The target was an AsnC family transcriptional regulator from Limimaricola, or possibly one domain of it: MSLPLFVQIRCKPGTTYKVADAIALKEIHSELYSTSGAFDLMVKIYVPEGEDIGMYLNEHLMGIEGIERTLTTQTFRVF

The starting binder was a nanobody of 124 residues: QVQLVESGGGLVQAGGSLKVSCAASGRSSSNLPMAWFRQAPGKEREFVSGINVYGFAHYADSVKGRFTISRDNTKNTVSLQMDSLKPEDTAVYYCAALGRGRLLGRKPERYDYWGQGTQVTVSS

Predicted complex (target, then binder):
């Protein structure tokens, strides 16, 4: 049973909805939110069991045009 | 209450170009997120291209660089310019739309409004 990652995404000015569409079109997210504060989007991702987390994110998320930076939070336990 | 009408399909030689258009009408039909899907015989509808309310375009990998989606808000029309056409592009092309606050998606089930489709045939 896999645990989710939470990735916060800061987008270049004016590109948040472009990035959000790209994430939705890749179908990698379980949930996707627009957020306030230091980041513009929050995405919940379940990485397939056995996949390298870093390679998965690099392949599916980091190539999206408009992303300035990300902060990935790995989870250890659901209560 | 949104109605979508495609036009511009036809027969074209491989390597040629064709433009299909989708006019939106009806209540609350202004400036919606819109997409083109296509369906070849015996296959499922697949996402081709989409354009959001801000004018950002997205493309399936198979058409990237050959197809260009554009929007004319004064005519409430979305068009797909298809260049360098291949026999594999032969399909019925459907226009689809979502409510304004929604994101584009690859799955046809995500879309609320559909046109009747227009046939595009690319001969070799």
């Amino acid at each position: 049973m896999s645990l989710p990652l939470f990735v916060q995404i800061r987008c270049k000015p004016g590109t948040t909805y472009k990035v959000a569409d790209a994430i939705a079109l890749k179908e990698i997210h379980s949930e996707l939110y627009s957020t306030s504060g230091a980041f513009d989007l929050m995405v919940k991702i379940y990485v397939p069991e056995g996949e390298d987390i870093g390679m998965y994110l690099n392949e599916h998320l980091m190539g999206i045009e408009g992303i300035e930076r990300t902060l990935t939070t790995q989870t250890f336990r659901v209560f | 209450q949104v109605q979508l009408v495609e036009s511009g399909g036809g027969l074209v030689q491989a390597g040629g170009s064709l433009k299909v258009s989708c006019a939106a009408s009806g209540r609350s039909s202004s400036n919606l997120p819109m997409a083109w899907f296509r369906q070849a015989p015996g296959k499922e509808r697949e996402f081709v291209s989409g354009i959001n309310v801000y004018g950002f375009a997205h493309y399936a990998d198979s058409v990237k660089g050959r197809f260009t989606i554009s929007r004319d808000n004064t005519k409430n029309t979305v068009s797909l310019q298809m260049d360098s056409l291949k026999p594999e592009d032969t399909a019925v092309y459907y226009c689809a739309a979502l409510g304004r606050g929604r994101l584009l998606g690859r799955k046809p089930e995500r879309y609320d409004y559909w046109g009747q489709g227009t046939q595009v045939t690319v001969s070799s």

The site centred on a helical stretch of the target that included Y17, K18, A20, D21, A22, A24 and L25, flanked by G14 and E27 in loops. The nanobody met it with CDR2, CDR3 and the framework residue F47. Residues are numbered sequentially along each chain, not by an antibody scheme. Every structure and every effect on binding here came from prediction, and none was measured. Each step altered the incumbent, the best design up to that point, and was judged against it.

The first step was G105R in the binder's CDR3, where the glycine had only grazed the target's L25. The variant was predicted to bind better and became the incumbent. The arginine lay against the target's A24 and formed a salt bridge with E27, while the binder's H58 gained a hydrogen bond to the target's D21. A long, positive side chain probably made use of an acidic partner that glycine could not reach.

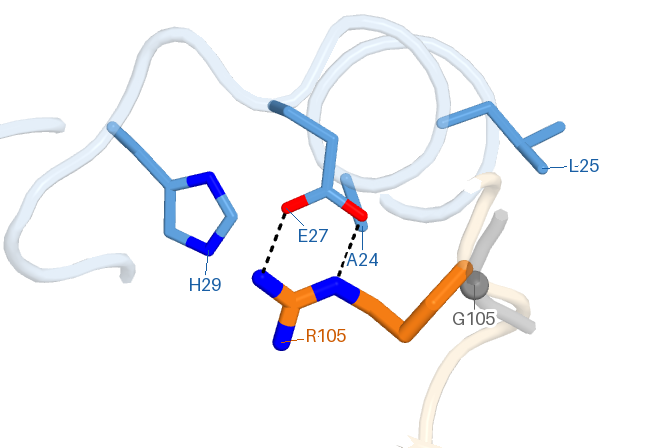
G105R beside the target's A24, L25, E27 and H29, with the old side chain in gray, the new one in orange and target residues in blue. The close-ups each come from a single predicted structure, whose polar contacts are dashed; the text counts only contacts that most of the models share.

Next door came R106K. This arginine rested on the target's L25, hydrogen-bonded to that residue's backbone, and used its own backbone to bond with E27. Predicted binding was about the same, so the incumbent stayed. Lysine kept the contact with L25 without the hydrogen bonds, which suggested that those bonds were worth little here.

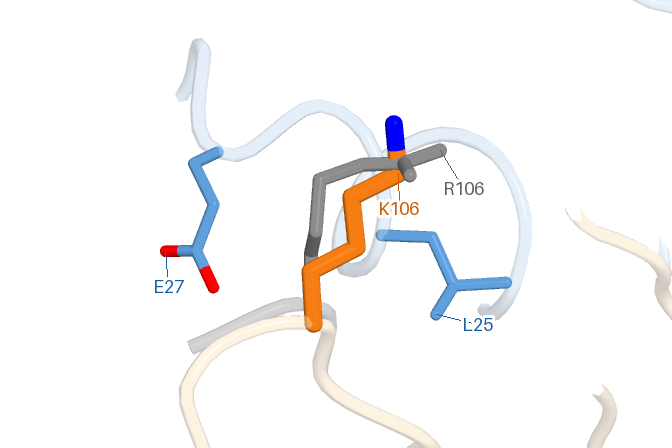
R106K with the target's L25 and E27.

In CDR2, H58N replaced a histidine that touched the target's K18, D21 and L25 and hydrogen-bonded to D21. This design was predicted to bind far worse, and it could no longer be placed reliably on the target. Asparagine can also form hydrogen bonds, but it may have been too short to cover the same stretch of helix.

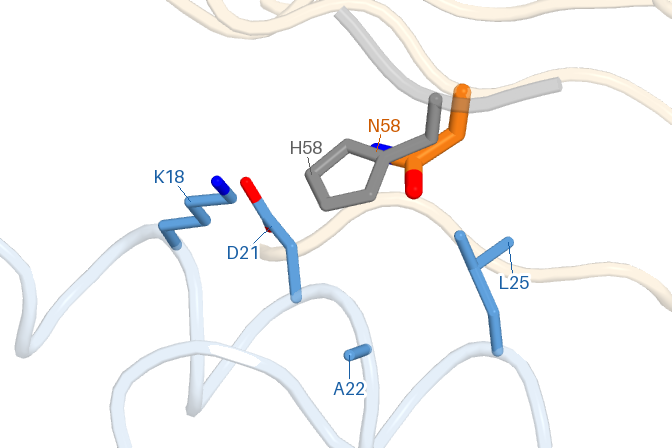
H58N with the target's K18, D21, A22 and L25.

L103K put a charge on a CDR3 leucine that sat against the target's A20 and A24. The prediction was for far worse binding, with no trustworthy arrangement of the complex. Alanines present a low, nonpolar surface, and covering it with lysine would probably take a charged group away from water with little in return.

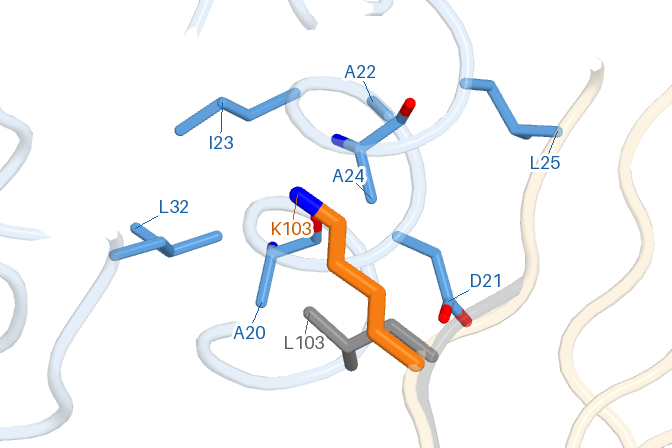
L103K, laid onto the earlier design's pose, among target residues including A20, D21, A24, L25 and L32.

The next step, F56L, exchanged a CDR2 phenylalanine that leaned on the target's K18 for a smaller hydrophobic residue. It was predicted to bind worse. Leucine still reached K18, but the binder's L104 lost its hold on the target's D21, including a backbone hydrogen bond. Leucine may have offered the lysine less than the flat ring had, letting the binder shift.

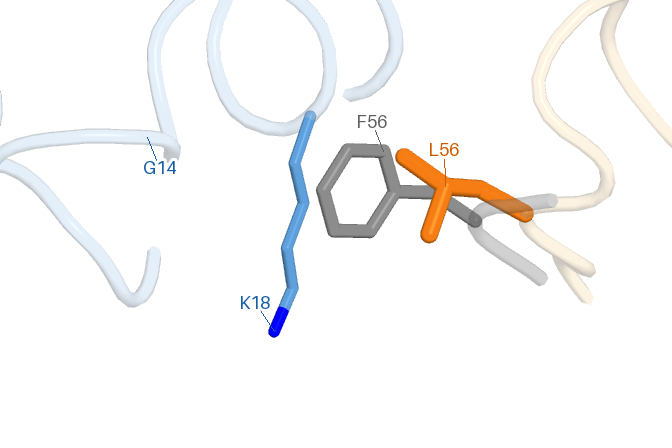
F56L with the target's G14 and K18.

Y54V in CDR2 and L104I in CDR3 were then made together. The tyrosine had lain against the target's Y17, and the leucine had touched D21 and L25 while bonding to D21 through its backbone. The pair was predicted to bind far worse and yielded no dependable pose. Valine gave up an aromatic contact, and isoleucine's branch near the backbone could have disturbed the bond to D21, but the blame could not be assigned to either.

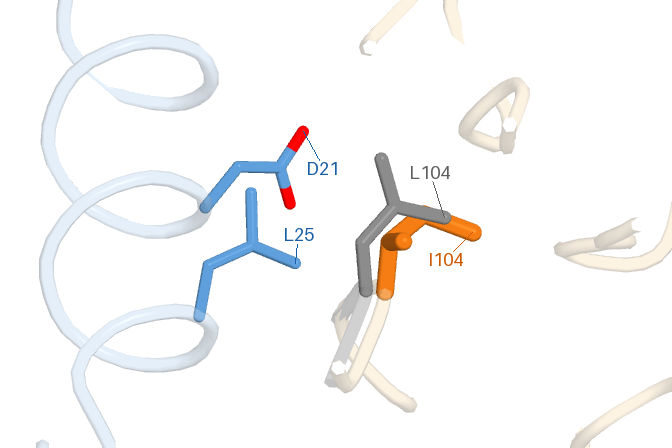
L104I with the target's D21 and L25.

K107R altered a CDR3 lysine that touched the target's E27 and hydrogen-bonded to it through the backbone. Predicted binding hardly moved, and lysine was retained. The arginine formed a salt bridge with E27, but the backbone bond was gone, so one polar interaction may simply have been traded for another.

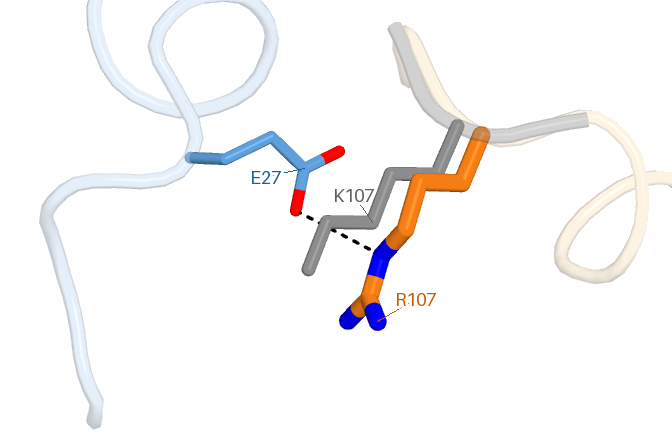
K107R with the target's E27.

R106P returned to the binder arginine that lay on the target's L25 and hydrogen-bonded with L25 and E27. The proline version was predicted to bind better and took over as the incumbent. Its ring nestled against both residues, and the binder's K107 gained a salt bridge with E27, although H58 lost its hydrogen bond to the target's D21. Proline restricts the backbone, so it plausibly held CDR3 in a shape that suited this end of the helix.

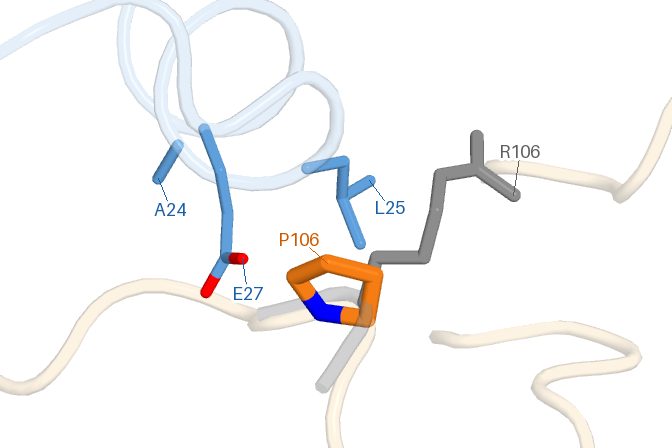
R106P with the target's A24, L25 and E27.

P106N then swapped that ring, with its contacts to the target's L25 and E27, for a small polar side chain. Binding was predicted to be far worse. Asparagine touched L25 and hydrogen-bonded to its backbone, much as arginine had, but the binder's K107 lost its salt bridge and L103 drew away from the target's D21. Loop shape seemed to matter more here than a hydrogen bond.

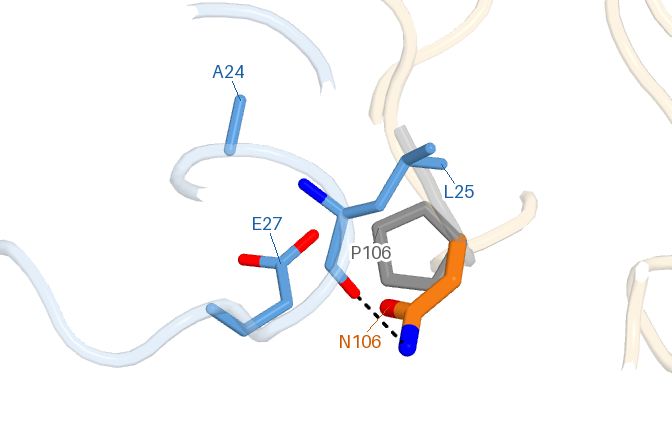
P106N with the target's A24, L25 and E27.

Y54F removed the hydroxyl from the binder tyrosine next to the target's Y17. This made no real difference to predicted binding, and the incumbent stood. Phenylalanine met Y17 as tyrosine had, implying that the ring supplied the contact and the hydroxyl was dispensable.

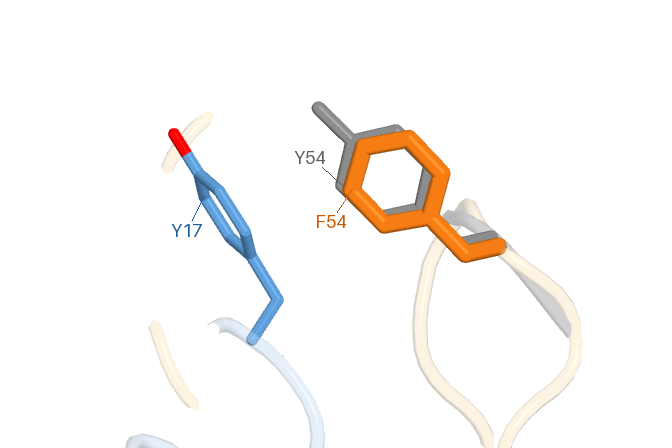
Y54F with the target's Y17.

L103F enlarged the binder leucine, which by now touched the target's A20, D21 and A24. It was predicted to bind far worse, with no convincing placement on the target. Being nonpolar was evidently not enough. Taken with the lysine result, this suggested a snug spot that suited leucine's size and shape, where a rigid ring would not fit.

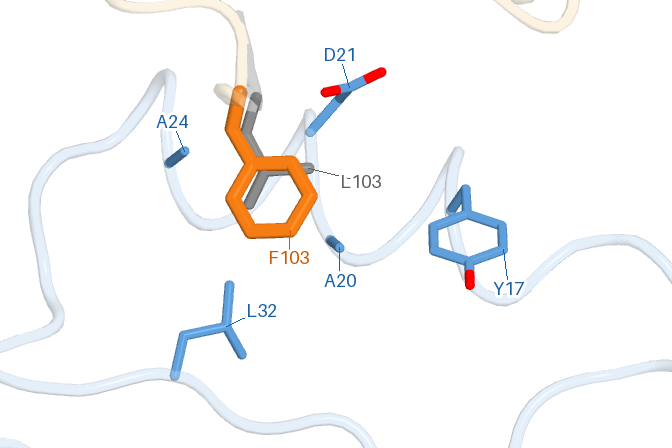
L103F with the target's Y17, A20, D21, A24 and L32.

R105K kept the positive charge on the binder residue that lay against the target's A24 and paired with E27. The lysine variant was predicted to bind worse. It lost both interactions and merely brushed L25, as the original glycine had. Arginine's longer reach and broad, flat tip were probably what let it engage E27 from this position.

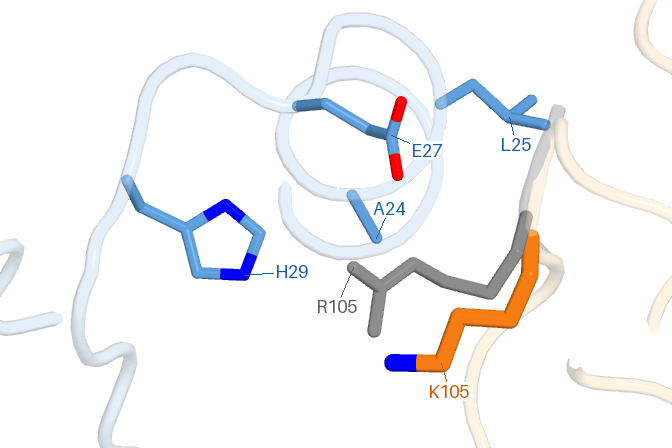
R105K with the target's A24, L25, E27 and H29.

With H58Q, glutamine replaced the binder histidine spanning the target's K18, D21, A22 and L25. The two designs were predicted to bind about equally well, so histidine remained. Glutamine kept the contacts with D21, A22 and L25 and hydrogen-bonded to the backbone of K18. It is one carbon longer than asparagine, which supported the idea that this position needed reach more than a ring.

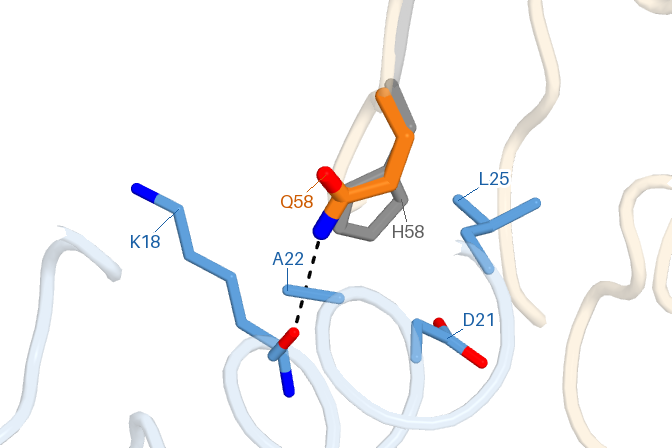
H58Q with the target's K18, D21, A22 and L25.

The following step combined F56Q in CDR2 with R110L in CDR3. The phenylalanine had rested on the target's K18, and the arginine had a salt bridge with E27 in the incumbent. Together the changes were predicted to bind better, and both were carried forward. Q56 stayed against K18 and added hydrogen bonds to the backbone of the target's G14 and K18. L110 made no lasting contact, and the binder's R105 slipped off the target's A24. The new bonds were an appealing explanation, but neither change was made alone, so the credit could not be divided.

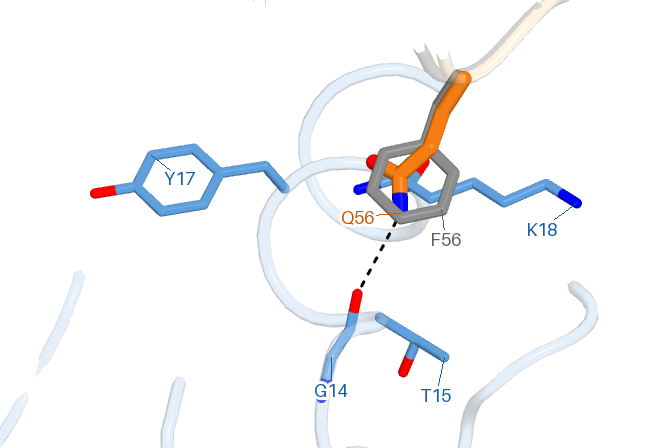
F56Q with the target's G14, T15, Y17 and K18.

S28T added a methyl group to a CDR1 serine that had no consistent contact with the target. Predicted binding was essentially unchanged, and the change was not kept. Threonine stayed clear of the target too. The binder's R105 regained its contact with the target's A24, to no evident benefit.

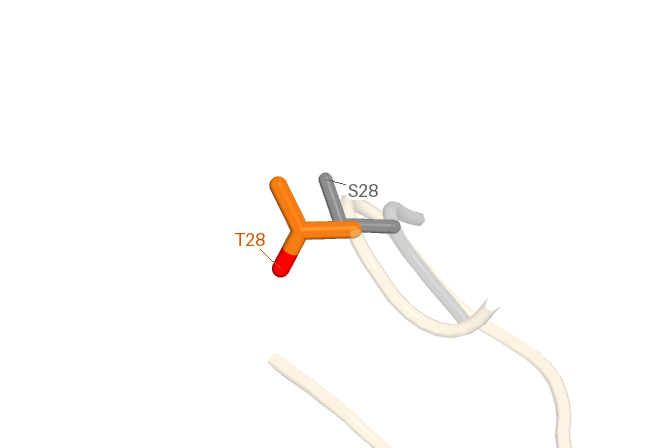
S28T, with no target residue close enough to be drawn.

P106Y placed a large aromatic side chain where the binder's proline met the target's L25 and E27. The result was predicted to bind far worse. Tyrosine touched L25 but not E27. New contacts appeared elsewhere, including hydrogen bonds from the binder's H58 to the target's D21 and from R105 to the backbone of A24, so the contacts alone did not explain the drop. As with asparagine, losing proline's restraint on the loop was a plausible cause.

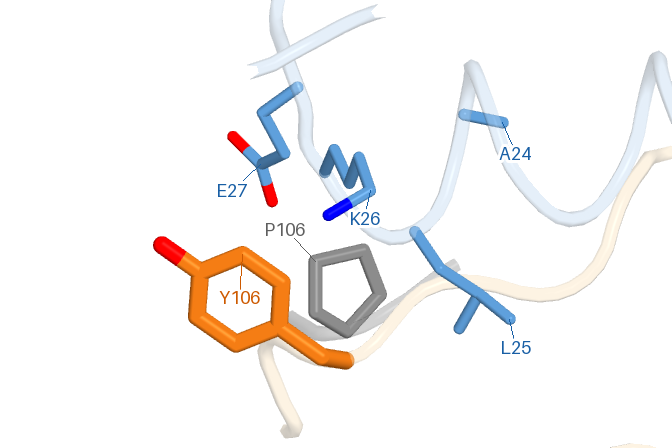
P106Y with the target's A24, L25, K26 and E27.

S28T and Y54F were next tried as a pair, altering the binder serine that stood clear of the target and the tyrosine that touched its Y17. The combination was predicted to bind about as well as the incumbent, which stayed. T28 remained out of contact and F54 kept the ring against Y17, just as each had done separately.

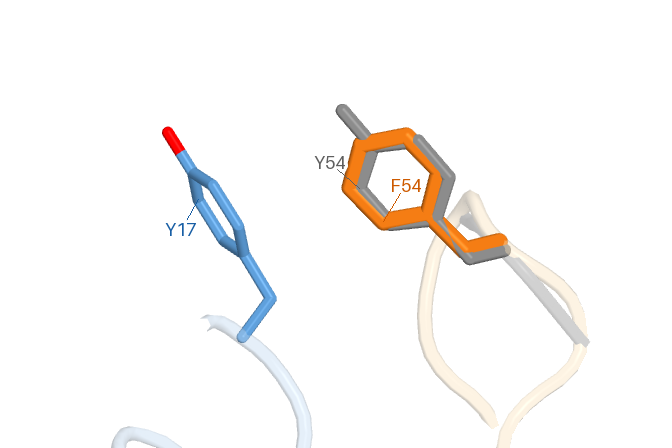
Y54F, made alongside S28T, with the target's Y17.

Q56L replaced the binder glutamine that touched the target's K18 and bonded to the backbone of G14 and K18. Worse binding was predicted. Leucine kept the contact with K18 but could not make those hydrogen bonds, and a regained bond from the binder's H58 to the target's D21 did not compensate. The amide therefore seemed useful, though this step compared glutamine only with leucine, which had also trailed phenylalanine.

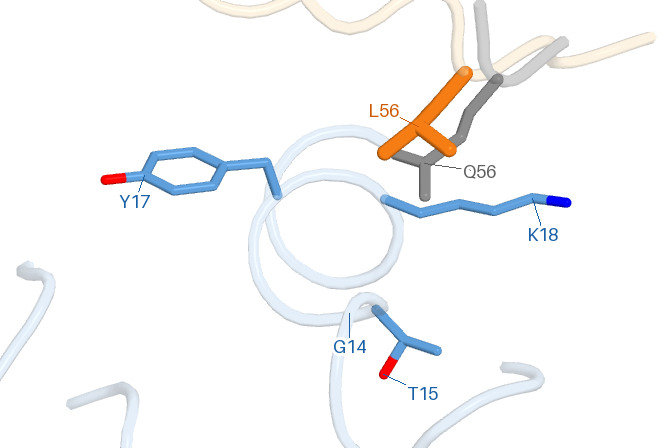
Q56L with the target's G14, T15, Y17 and K18.

N52Y put a bulky ring in place of the CDR2 asparagine that hydrogen-bonded to the target's D21. The variant was predicted to bind far worse, and its position on the target became uncertain. Tyrosine probably could not reproduce that short polar link, and may have crowded the helix as well.

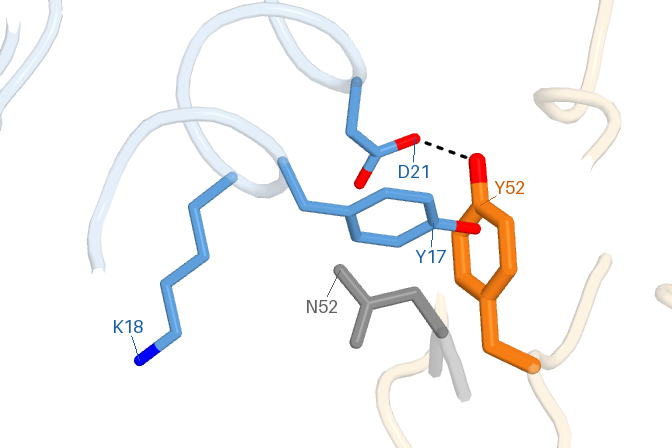
N52Y with the target's Y17, K18 and D21.

The best design overall carried F56Q, G105R, R106P and R110L. It was predicted to bind far better than the starting nanobody, with moderate confidence in the modelled interface. Its sequence was: QVQLVESGGGLVQAGGSLKVSCAASGRSSSNLPMAWFRQAPGKEREFVSGINVYGQAHYADSVKGRFTISRDNTKNTVSLQMDSLKPEDTAVYYCAALGRGRLLRPKPELYDYWGQGTQVTVSS

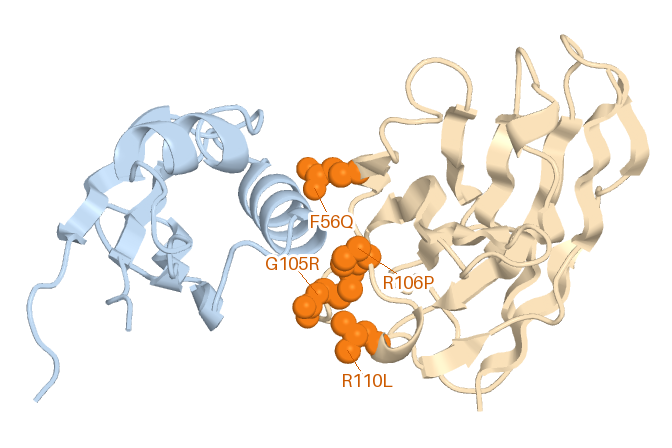
The whole final complex, with the target in pale blue, the binder in pale orange and the side chains that differ from the start as orange spheres.

Against this target, the predictions favored a binder that followed the helix with well-sized side chains and engaged the acidic residues D21 and E27. In CDR2, that meant the small polar N52 bonding to the target's D21, an aromatic ring at 54 against Y17, and histidine or glutamine at 58 to reach along the helix to L25. At binder position 56, glutamine offered hydrogen bonds to the target's backbone at G14 and K18, though its advantage over phenylalanine was seen only alongside R110L.

In CDR3, the predictions favored leucine at 103 over the target's A20 and A24, arginine at 105 to pair with E27, and proline at 106 against L25 and E27. Either lysine or arginine served at 107, also beside E27. The binder's L104, bonded through its backbone to the target's D21, and F47, resting on L25, belonged to the interface too, but neither was tested alone.

The predictions argued against bulk at binder position 52, leucine at 56, a shortened side chain at 58, lysine or phenylalanine at 103, lysine at 105, and giving up the proline at 106. An extra hydrogen bond or salt bridge was no guarantee of better predicted binding, and the fit of each side chain and the shape of its loop appeared to count at least as much.